The target was a bacterial restriction endonuclease.

Target sequence: MSGEDDLMMVFGLTQEIKDLNKQYWGRELGKCWERLVIEVCRQGCADFSPAIRDGKDELCDLVIGTDAIDTKYRIGSGDSGTLKKFRGHAERLKNRGYTPVLLILRTDSLPQAVNTCSVGGWRVLSGQDAFDYLSQTTGFDLQVWLQALRGLYLR

Starting minibinder sequence: MVTIKDVEDGLIEVVFEFNESIIKAGLKKPNKEQRRKIAFQLQIDIMELEQRLMEAEWRGDKKLAKIAKKLIKKYEKLLKEFE

Co-folded model of the target and the binder:
Amino acid sequence: MSGEDDLMMVFGLTQEIKDLNKQYWGRELGKCWERLVIEVCRQGCADFSPAIRDGKDELCDLVIGTDAIDTKYRIGSGDSGTLKKFRGHAERLKNRGYTPVLLILRTDSLPQAVNTCSVGGWRVLSGQDAFDYLSQTTGFDLQVWLQALRGLYLR
Amino acid sequence: MVTIKDVEDGLIEVVFEFNESIIKAGLKKPNKEQRRKIAFQLQIDIMELEQRLMEAEWRGDKKLAKIAKKLIKKYEKLLKEFE
């Protein structure tokens, strides 16, 4: 099952289905990933804090201690405006004493986009590295939990 | 004190709400076999939620019980669209 990640496997989303409406599924999988990360951290970390806001701007999705965490499902060619915002947000987070951390579910983001986030000040953790970060930070193995749900919709 | 069970219960709303949105997105022109398969899966999902509701009520977890009841209602409504 090439190209299918842990979220796709839980929900029975094949690559063919995702390809029929990539923009929609990218947005929806991104929302799901964000909510899962927020919830596992909120439940598992005593030092959890909600998103940091600066005026109308939300600089990250959540905070654990001094780690200001943001989430993405995948960074693709259509995300150039997002990359510009990320650089500005990282600078503002660092000025406030936080370490910006970006958790990306997919491992097939555009390499140049990932590098732009890294150079822009984000500690980028993708795929297994993102799940390992969450396990170490929260004490809960989100990836194993999602894998146990695999097949819910493949019966 | 936070247990593996407590974290799992907190994630339930996310997973079941996203699953509902996937099924709604797939409503467009499902064939007879797809409809039957979706209806069967929804029945299994409702049974899982009912089990979680009974556990929540038994241990006095009012927040999780409220979430489970809300989700069961949503899933039962969705199931009727495929029966």

All structures and changes in binding described here were computed from predicted interfaces, and none was measured.

## Step 1: I12N, E17R, N19L and D45F

Together, I12N, E17R, N19L and D45F left the binder's predicted hold on the target far looser than that of the starting design, the current lead. Binder E17 had formed a salt bridge with target R35, which an arginine would probably repel, while binder N19 and D45 had rested against target Y153. The variant could not be placed reliably, and no single mutation could be blamed.

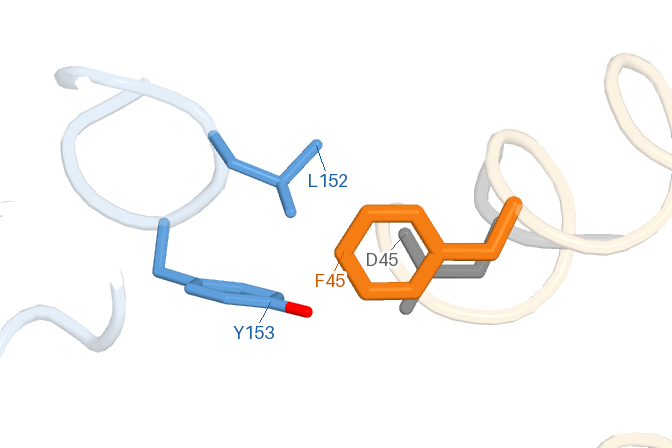
D45F overlaid on the earlier pose near target L152 and Y153, with the old side chain gray, the new one orange and target residues blue. Each close-up shows one of several predicted models, with close polar atoms joined by dashes; a bond that most other predictions lack is treated as absent in the text.

## Step 2: D6V, L11K, S21T and K63A

The combination of D6V, L11K, S21T and K63A amounted to a large predicted setback. Binder L11 had nestled among target L36, E39, V40, F140 and W145, whereas the other mutated residues had little or no contact. No convincing complex emerged. Burying a charged lysine in this mostly hydrophobic patch was a plausible cause, although it was not tested alone.

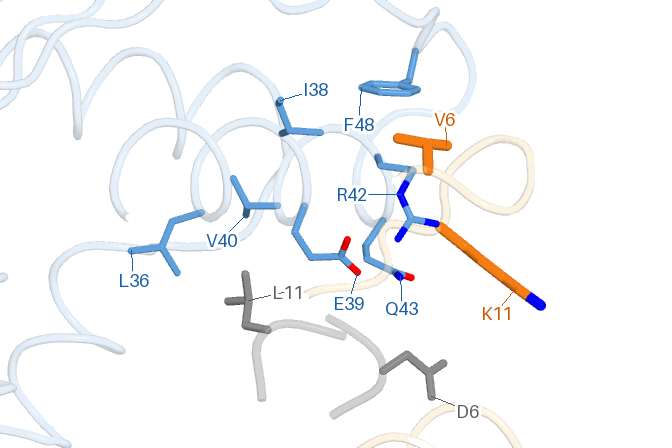
L11K and D6V overlaid on the earlier pose, with target L36, E39, V40 and Q43.

## Step 3: V2T

V2T in the binder was expected to leave affinity about the same. Valine in this N-terminal loop had leaned on target Q43, which threonine only grazed, while binder E8 gained contact with target F140. These small shifts may have offset one another, and the mutation was not retained.

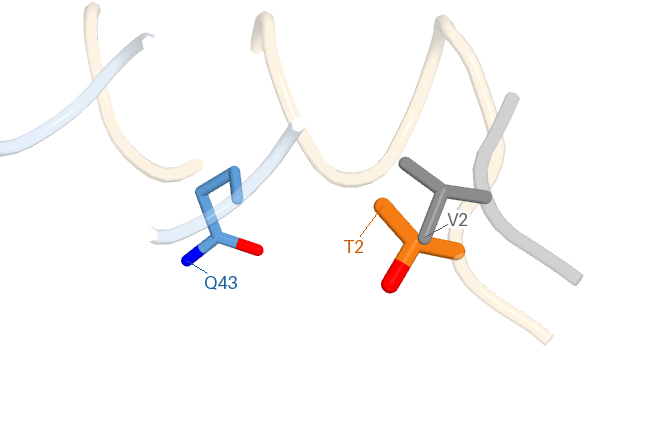
V2T beside target Q43.

## Step 4: N19D

N19D was expected to weaken the complex severely. Binder N19, in the first helix, had lain against target F11 and Y153, and with aspartate the binding mode became uncertain. Because the two side chains are nearly the same size, the likely cost was a negative charge beside aromatic rings, or the loss of the amide's hydrogen-bond donor.

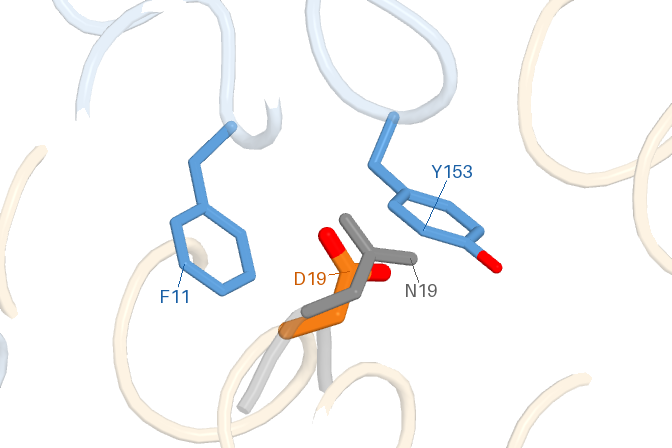
N19D with target F11 and Y153.

## Step 5: L11Y

Against the target, the L11Y variant was predicted to perform far worse than the current lead. Leucine had fitted among target L36, V40, F140 and W145, but the tyrosine variant had no dependable position. This isolated change suggested that the site could not accommodate a large ring with a polar tip.

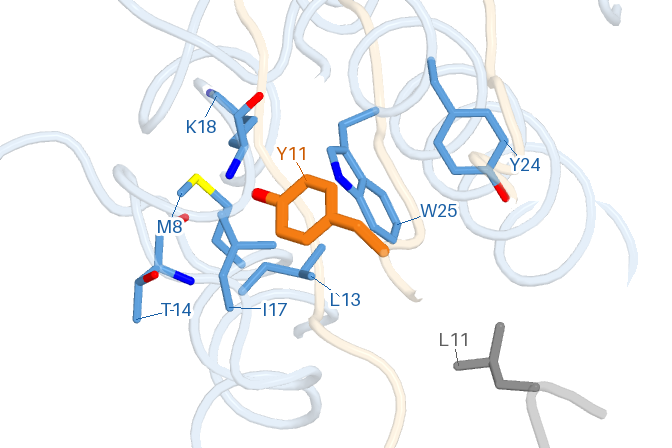
L11Y overlaid on the earlier pose, with target M8, L13, Y24 and W25.

## Step 6: I4V

I4V rendered the binder neither more nor less potent in the model. Both side chains met target F140 from the start of the binder's first helix, so the extra carbon of isoleucine appeared dispensable. The current lead kept I4.

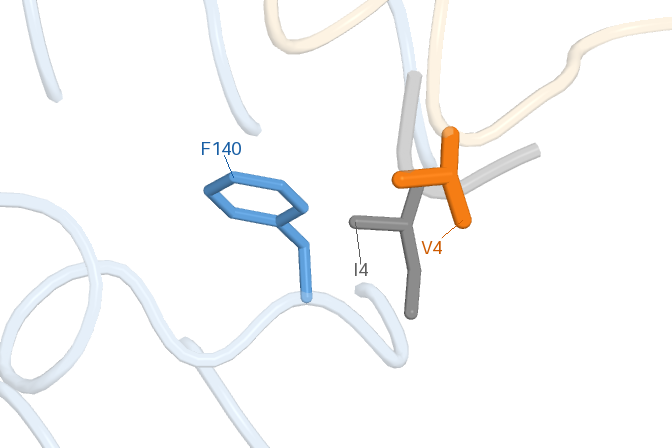
I4V beside target F140.

## Step 7: V7W, G10H, N19W and I22K

V7W, G10H, N19W and I22K left the computed grip on the target much looser. Binder V7 had contacted target V40, Q43 and F140, and binder G10 had just reached target E39 and Q43. Binder N19 and I22 had both met target F11. The variant's placement was unresolved, but crowding by the new rings or a charge at a hydrophobic contact could each have contributed.

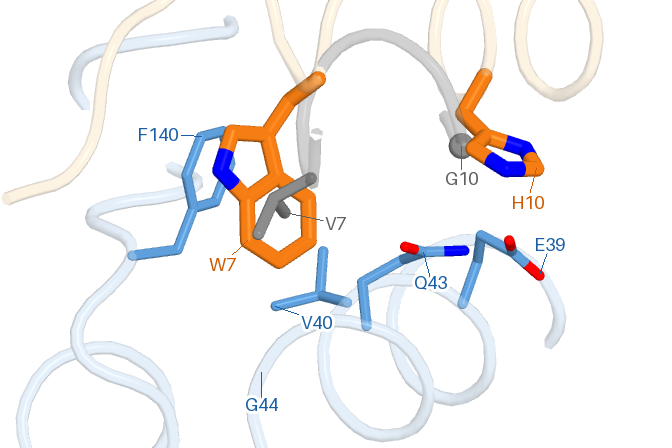
V7W and G10H with target E39, V40, Q43 and F140.

## Step 8: D45M

D45M was, in summary, a predicted setback. Binder D45, in the second helix, had touched target Y153, and the methionine variant gave no trustworthy arrangement. A short polar side chain may have suited the tyrosine's hydroxyl better than a long nonpolar one.

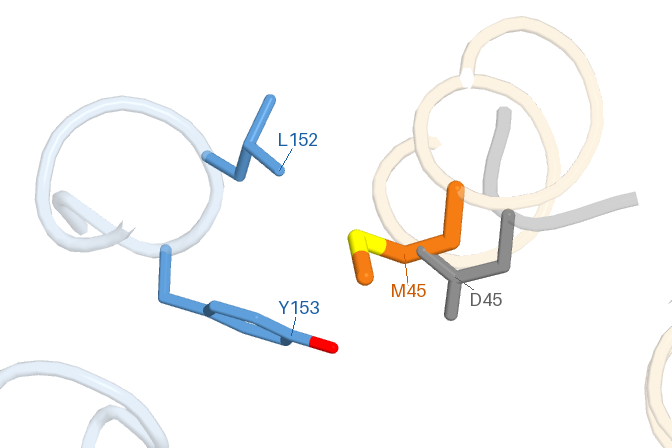
D45M with target L152 and Y153.

## Step 9: V15I

V15I in the binder was expected to leave affinity essentially intact. Valine had contacted target F11, W145 and L149, and isoleucine additionally reached target L36 and Y153. This hydrophobic site apparently had room for another carbon, but the wider contact brought no evident benefit, and valine stayed.

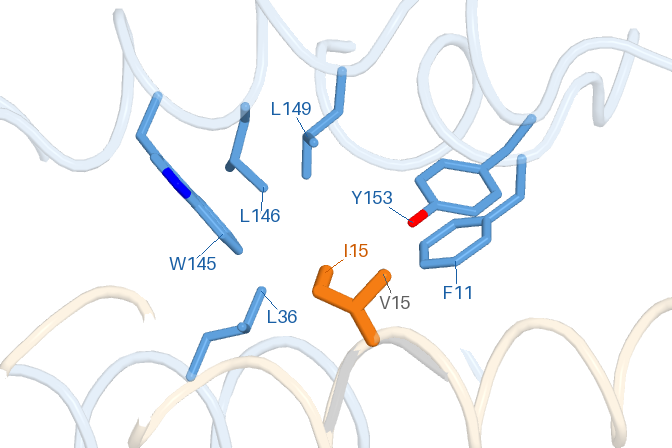
V15I among target F11, L36, W145, L149 and Y153.

## Step 10: A25L

A25L was expected to destabilize the complex greatly. The methyl group of binder A25 had sat against target Y24 and W25, and with leucine no reliable fit was found. The first helix probably approached these rings too closely to admit a larger, branched side chain.

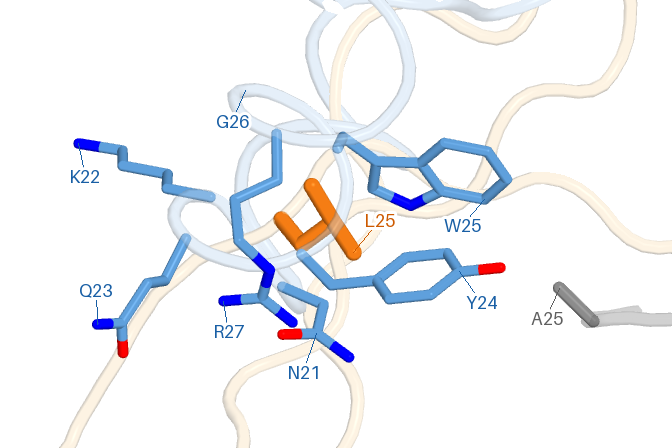
A25L overlaid on the earlier pose, with the target segment around Y24 and W25.

## Step 11: I4N, S21A, I22E and D45V

The variant carrying I4N, S21A, I22E and D45V performed far worse in the calculation than the current lead. Binder I4 had covered target F140, and binder I22 had covered target F11 and W25, so polar replacements plausibly sacrificed hydrophobic packing. The new contacts were uncertain, however, and replacing binder D45 beside target Y153 might also have mattered.

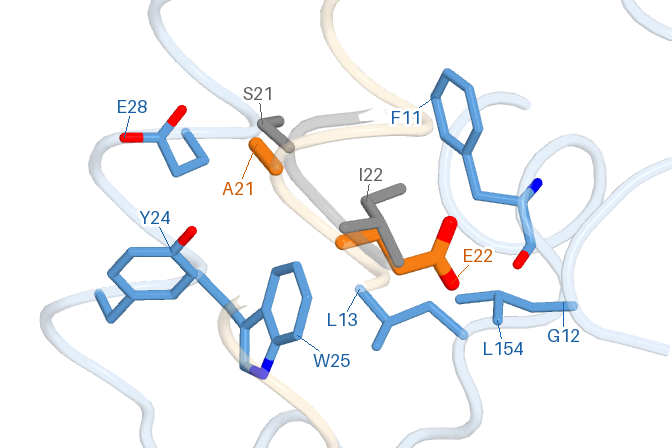
I22E and S21A with target F11, Y24, W25 and E28.

## Step 12: L11K, E13Y, E17W and I44W

L11K, E13Y, E17W and I44W rendered the binder far less potent by prediction. Binder E13 had only brushed target R35, and binder I44 had no persistent partner. Although no clear binding mode remained to inspect, the likelier liabilities were the lysine facing hydrophobic target residues and the loss of the salt bridge from binder E17 to target R35.

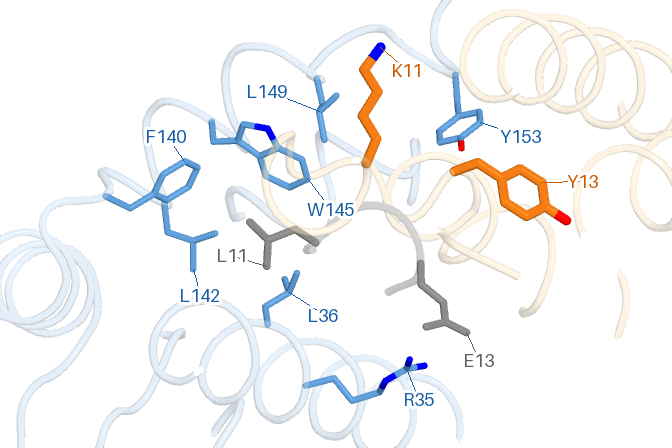
L11K and E13Y overlaid on the earlier pose, with target R35, L36, F140 and W145.

## Step 13: I22F

I22F left the binder's predicted hold tighter than that of the current lead. Phenylalanine preserved the isoleucine's contacts with target F11 and W25 and extended to target E28 and L29, suggesting that a flat ring filled this aromatic site more completely. Nearby, binder F18 exchanged target E28 for K31. Binder E8 gained target F140, while binder N19 and Q41 lost their packing against target Y153. The mutation was carried forward as the current lead.

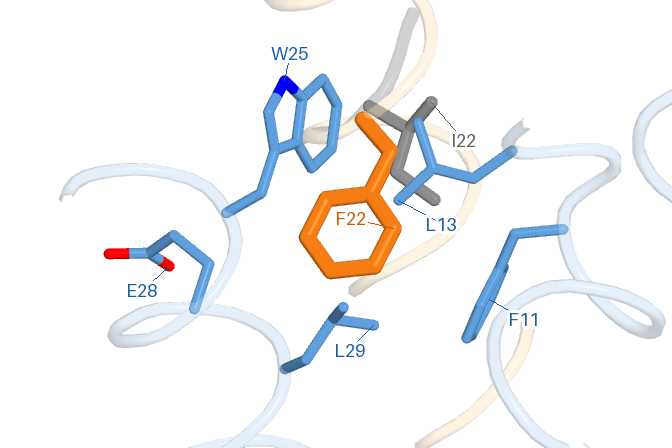
I22F with target F11, W25, E28 and L29.

## Step 14: D45G

The computed outcome for D45G was a setback. In the current lead, binder D45 only skimmed target L152, and glycine made similarly faint contact with target Y153, so the contacts explained little. Glycine may have destabilized the second helix, or, as with methionine earlier, the carboxylate may have been missed.

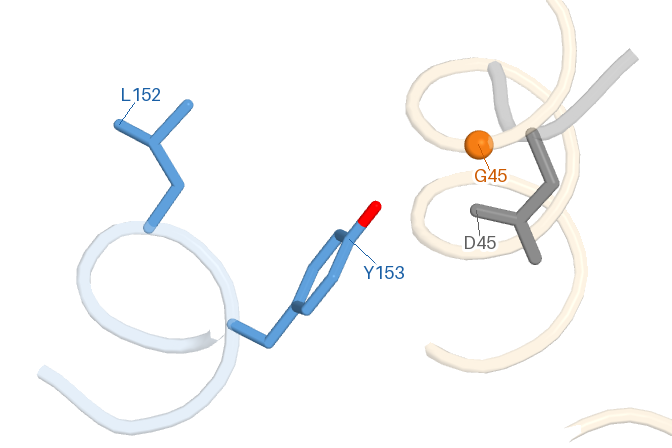
D45G with target L152 and Y153.

## Step 15: L11V, I12F, V14W and K37Y

Introducing L11V, I12F, V14W and K37Y was expected to lower affinity sharply. Binder L11 and I12 had shared target W145, binder V14 had lain against target R35 and L36, and binder K37 had no lasting contact. The variant could not be positioned with confidence. Bulky rings at binder positions 12 and 14 might have pushed the helix away, but their effects were not separated from the rest.

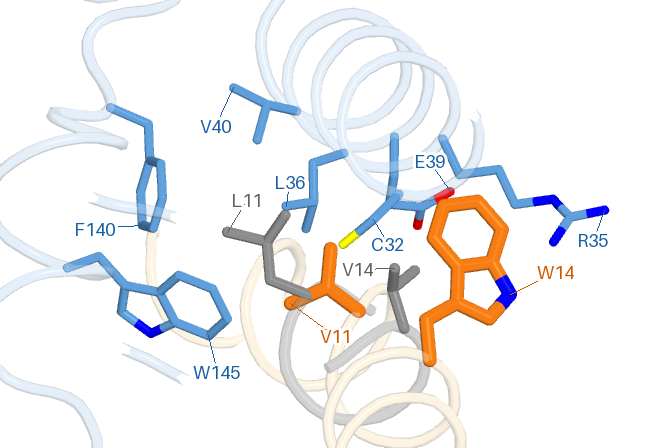
L11V and V14W with target R35, L36, F140 and W145.

## Step 16: G10I, F16I, F18M and A25F

G10I, F16I, F18M and A25F were together expected to weaken the complex greatly. Binder F18 had spanned target F11, K31, C32 and R35, whereas binder F16 had no regular partner. With the new geometry undetermined, possible causes included losing the F18 ring and enlarging binder G10 and A25, the latter echoing the result for A25L.

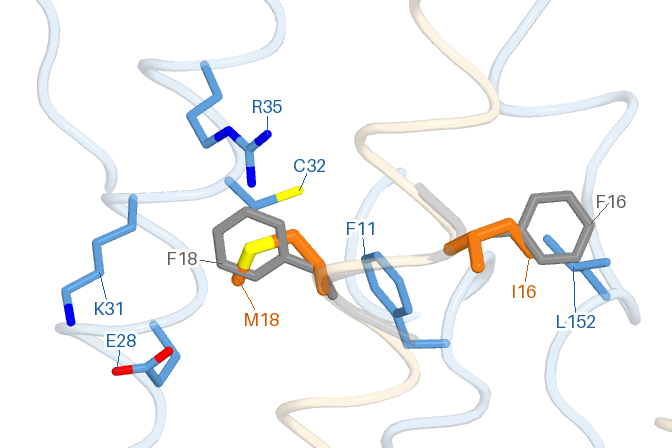
F18M and F16I with target F11, K31, C32 and R35.

## Step 17: L64F

Against the target, the L64F variant was predicted to perform better than the current lead. Neither side chain at this position in the binder's third helix touched the target consistently. Elsewhere, binder I4 lost target F140 and binder V7 lost target V40, so the contacts did not explain the gain. Altered packing within the binder was one possibility. L64F joined I22F in the current lead.

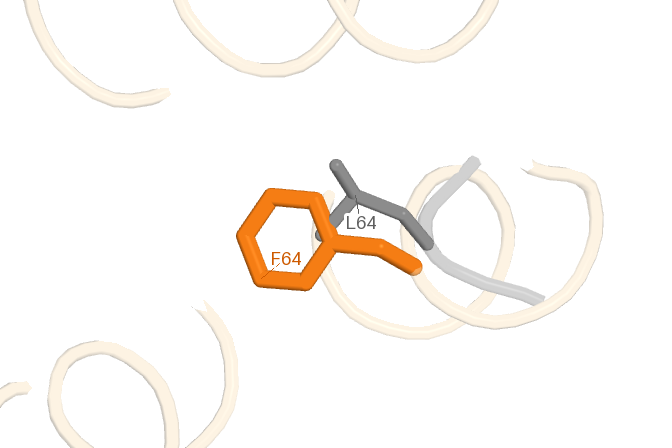
L64F, with no target residue near enough to be drawn.

## Step 18: V14E

V14E rendered the modelled binder much less potent. Valine had contacted target R35 and L36. Glutamate still lay against R35, but lost L36 and brought its negative charge close to target E39. Repulsion and lost hydrophobic packing probably outweighed any attraction to the arginine, with which no salt bridge appeared.

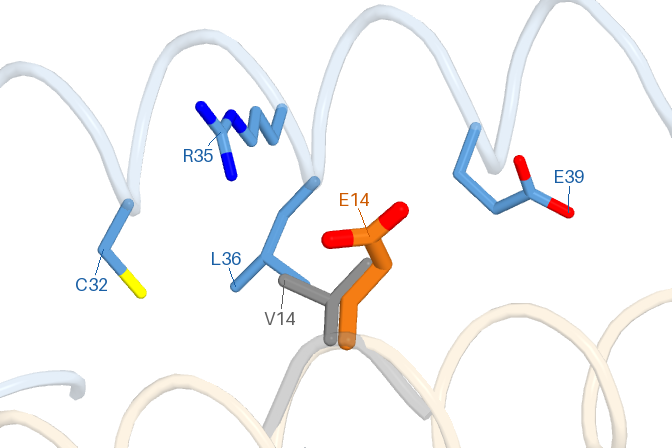
V14E with target C32, R35, L36 and E39.

## Step 19: V2T, L11A, I12V and E20A

V2T, L11A, I12V and E20A left the predicted hold on the target tighter, and all were retained. Binder T2 formed a hydrogen bond to the backbone of target Q43. Binder A11 kept target W145 but gave up the leucine's contacts with target L36, E39, F140 and L142. Binder V12 still met target W145, and binder position 20 remained without a steady partner.

Meanwhile, binder I4 gained target G139 and F140, and binder V7 recovered target V40. Smaller side chains may have let the start of the helix settle more closely. No mutation could be credited individually, and V2T alone had been neutral in the starting design.

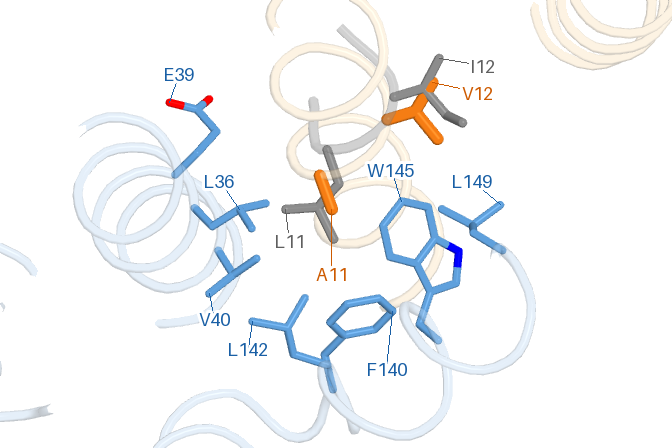
L11A and I12V with target L36, E39, F140, L142 and W145.

## The resulting design and the target's preferences

The best design combined V2T, L11A, I12V, E20A, I22F and L64F. It was predicted to bind far better than the starting design, with a confidently modelled interface.

Final sequence: MTTIKDVEDGAVEVVFEFNASFIKAGLKKPNKEQRRKIAFQLQIDIMELEQRLMEAEWRGDKKFAKIAKKLIKKYEKLLKEFE

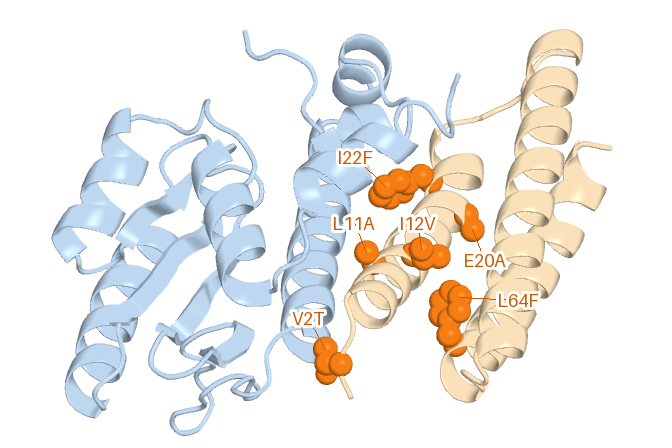
The whole final complex, with the target pale blue, the binder pale orange and side chains that differ from the start as orange spheres.

The predictions favored a first helix presenting a largely hydrophobic face of closely matched side-chain sizes. At one end, aliphatic binder residues I4 and V7 covered target F140, and binder E8 hydrogen-bonded to target W145. In the middle, binder V14 met target R35 and L36, while valine or isoleucine at binder position 15 served equally against target F11 and W145. Farther along, binder F18 and F22 shared target F11, with the ring at position 22 giving the only isolated gain at the interface.

Around target Y153, the favored binder residues were polar: a neutral N19, and D45, which ultimately hydrogen-bonded to the tyrosine. Phenylalanine was preferred at binder position 64, without direct contact. Binder position 11 suited a nonpolar residue of modest size, either leucine or, alongside its accompanying mutations, alanine, and position 25 suited alanine.

The predictions argued against negative charge at binder positions 14 and 19, bulk at 25, tyrosine and probably lysine at 11, and methionine or glycine at 45. Overall, they favored compact nonpolar side chains toward target L36, F140 and W145, and aromatic rings toward target F11 and W25 from binder positions 18 and 22.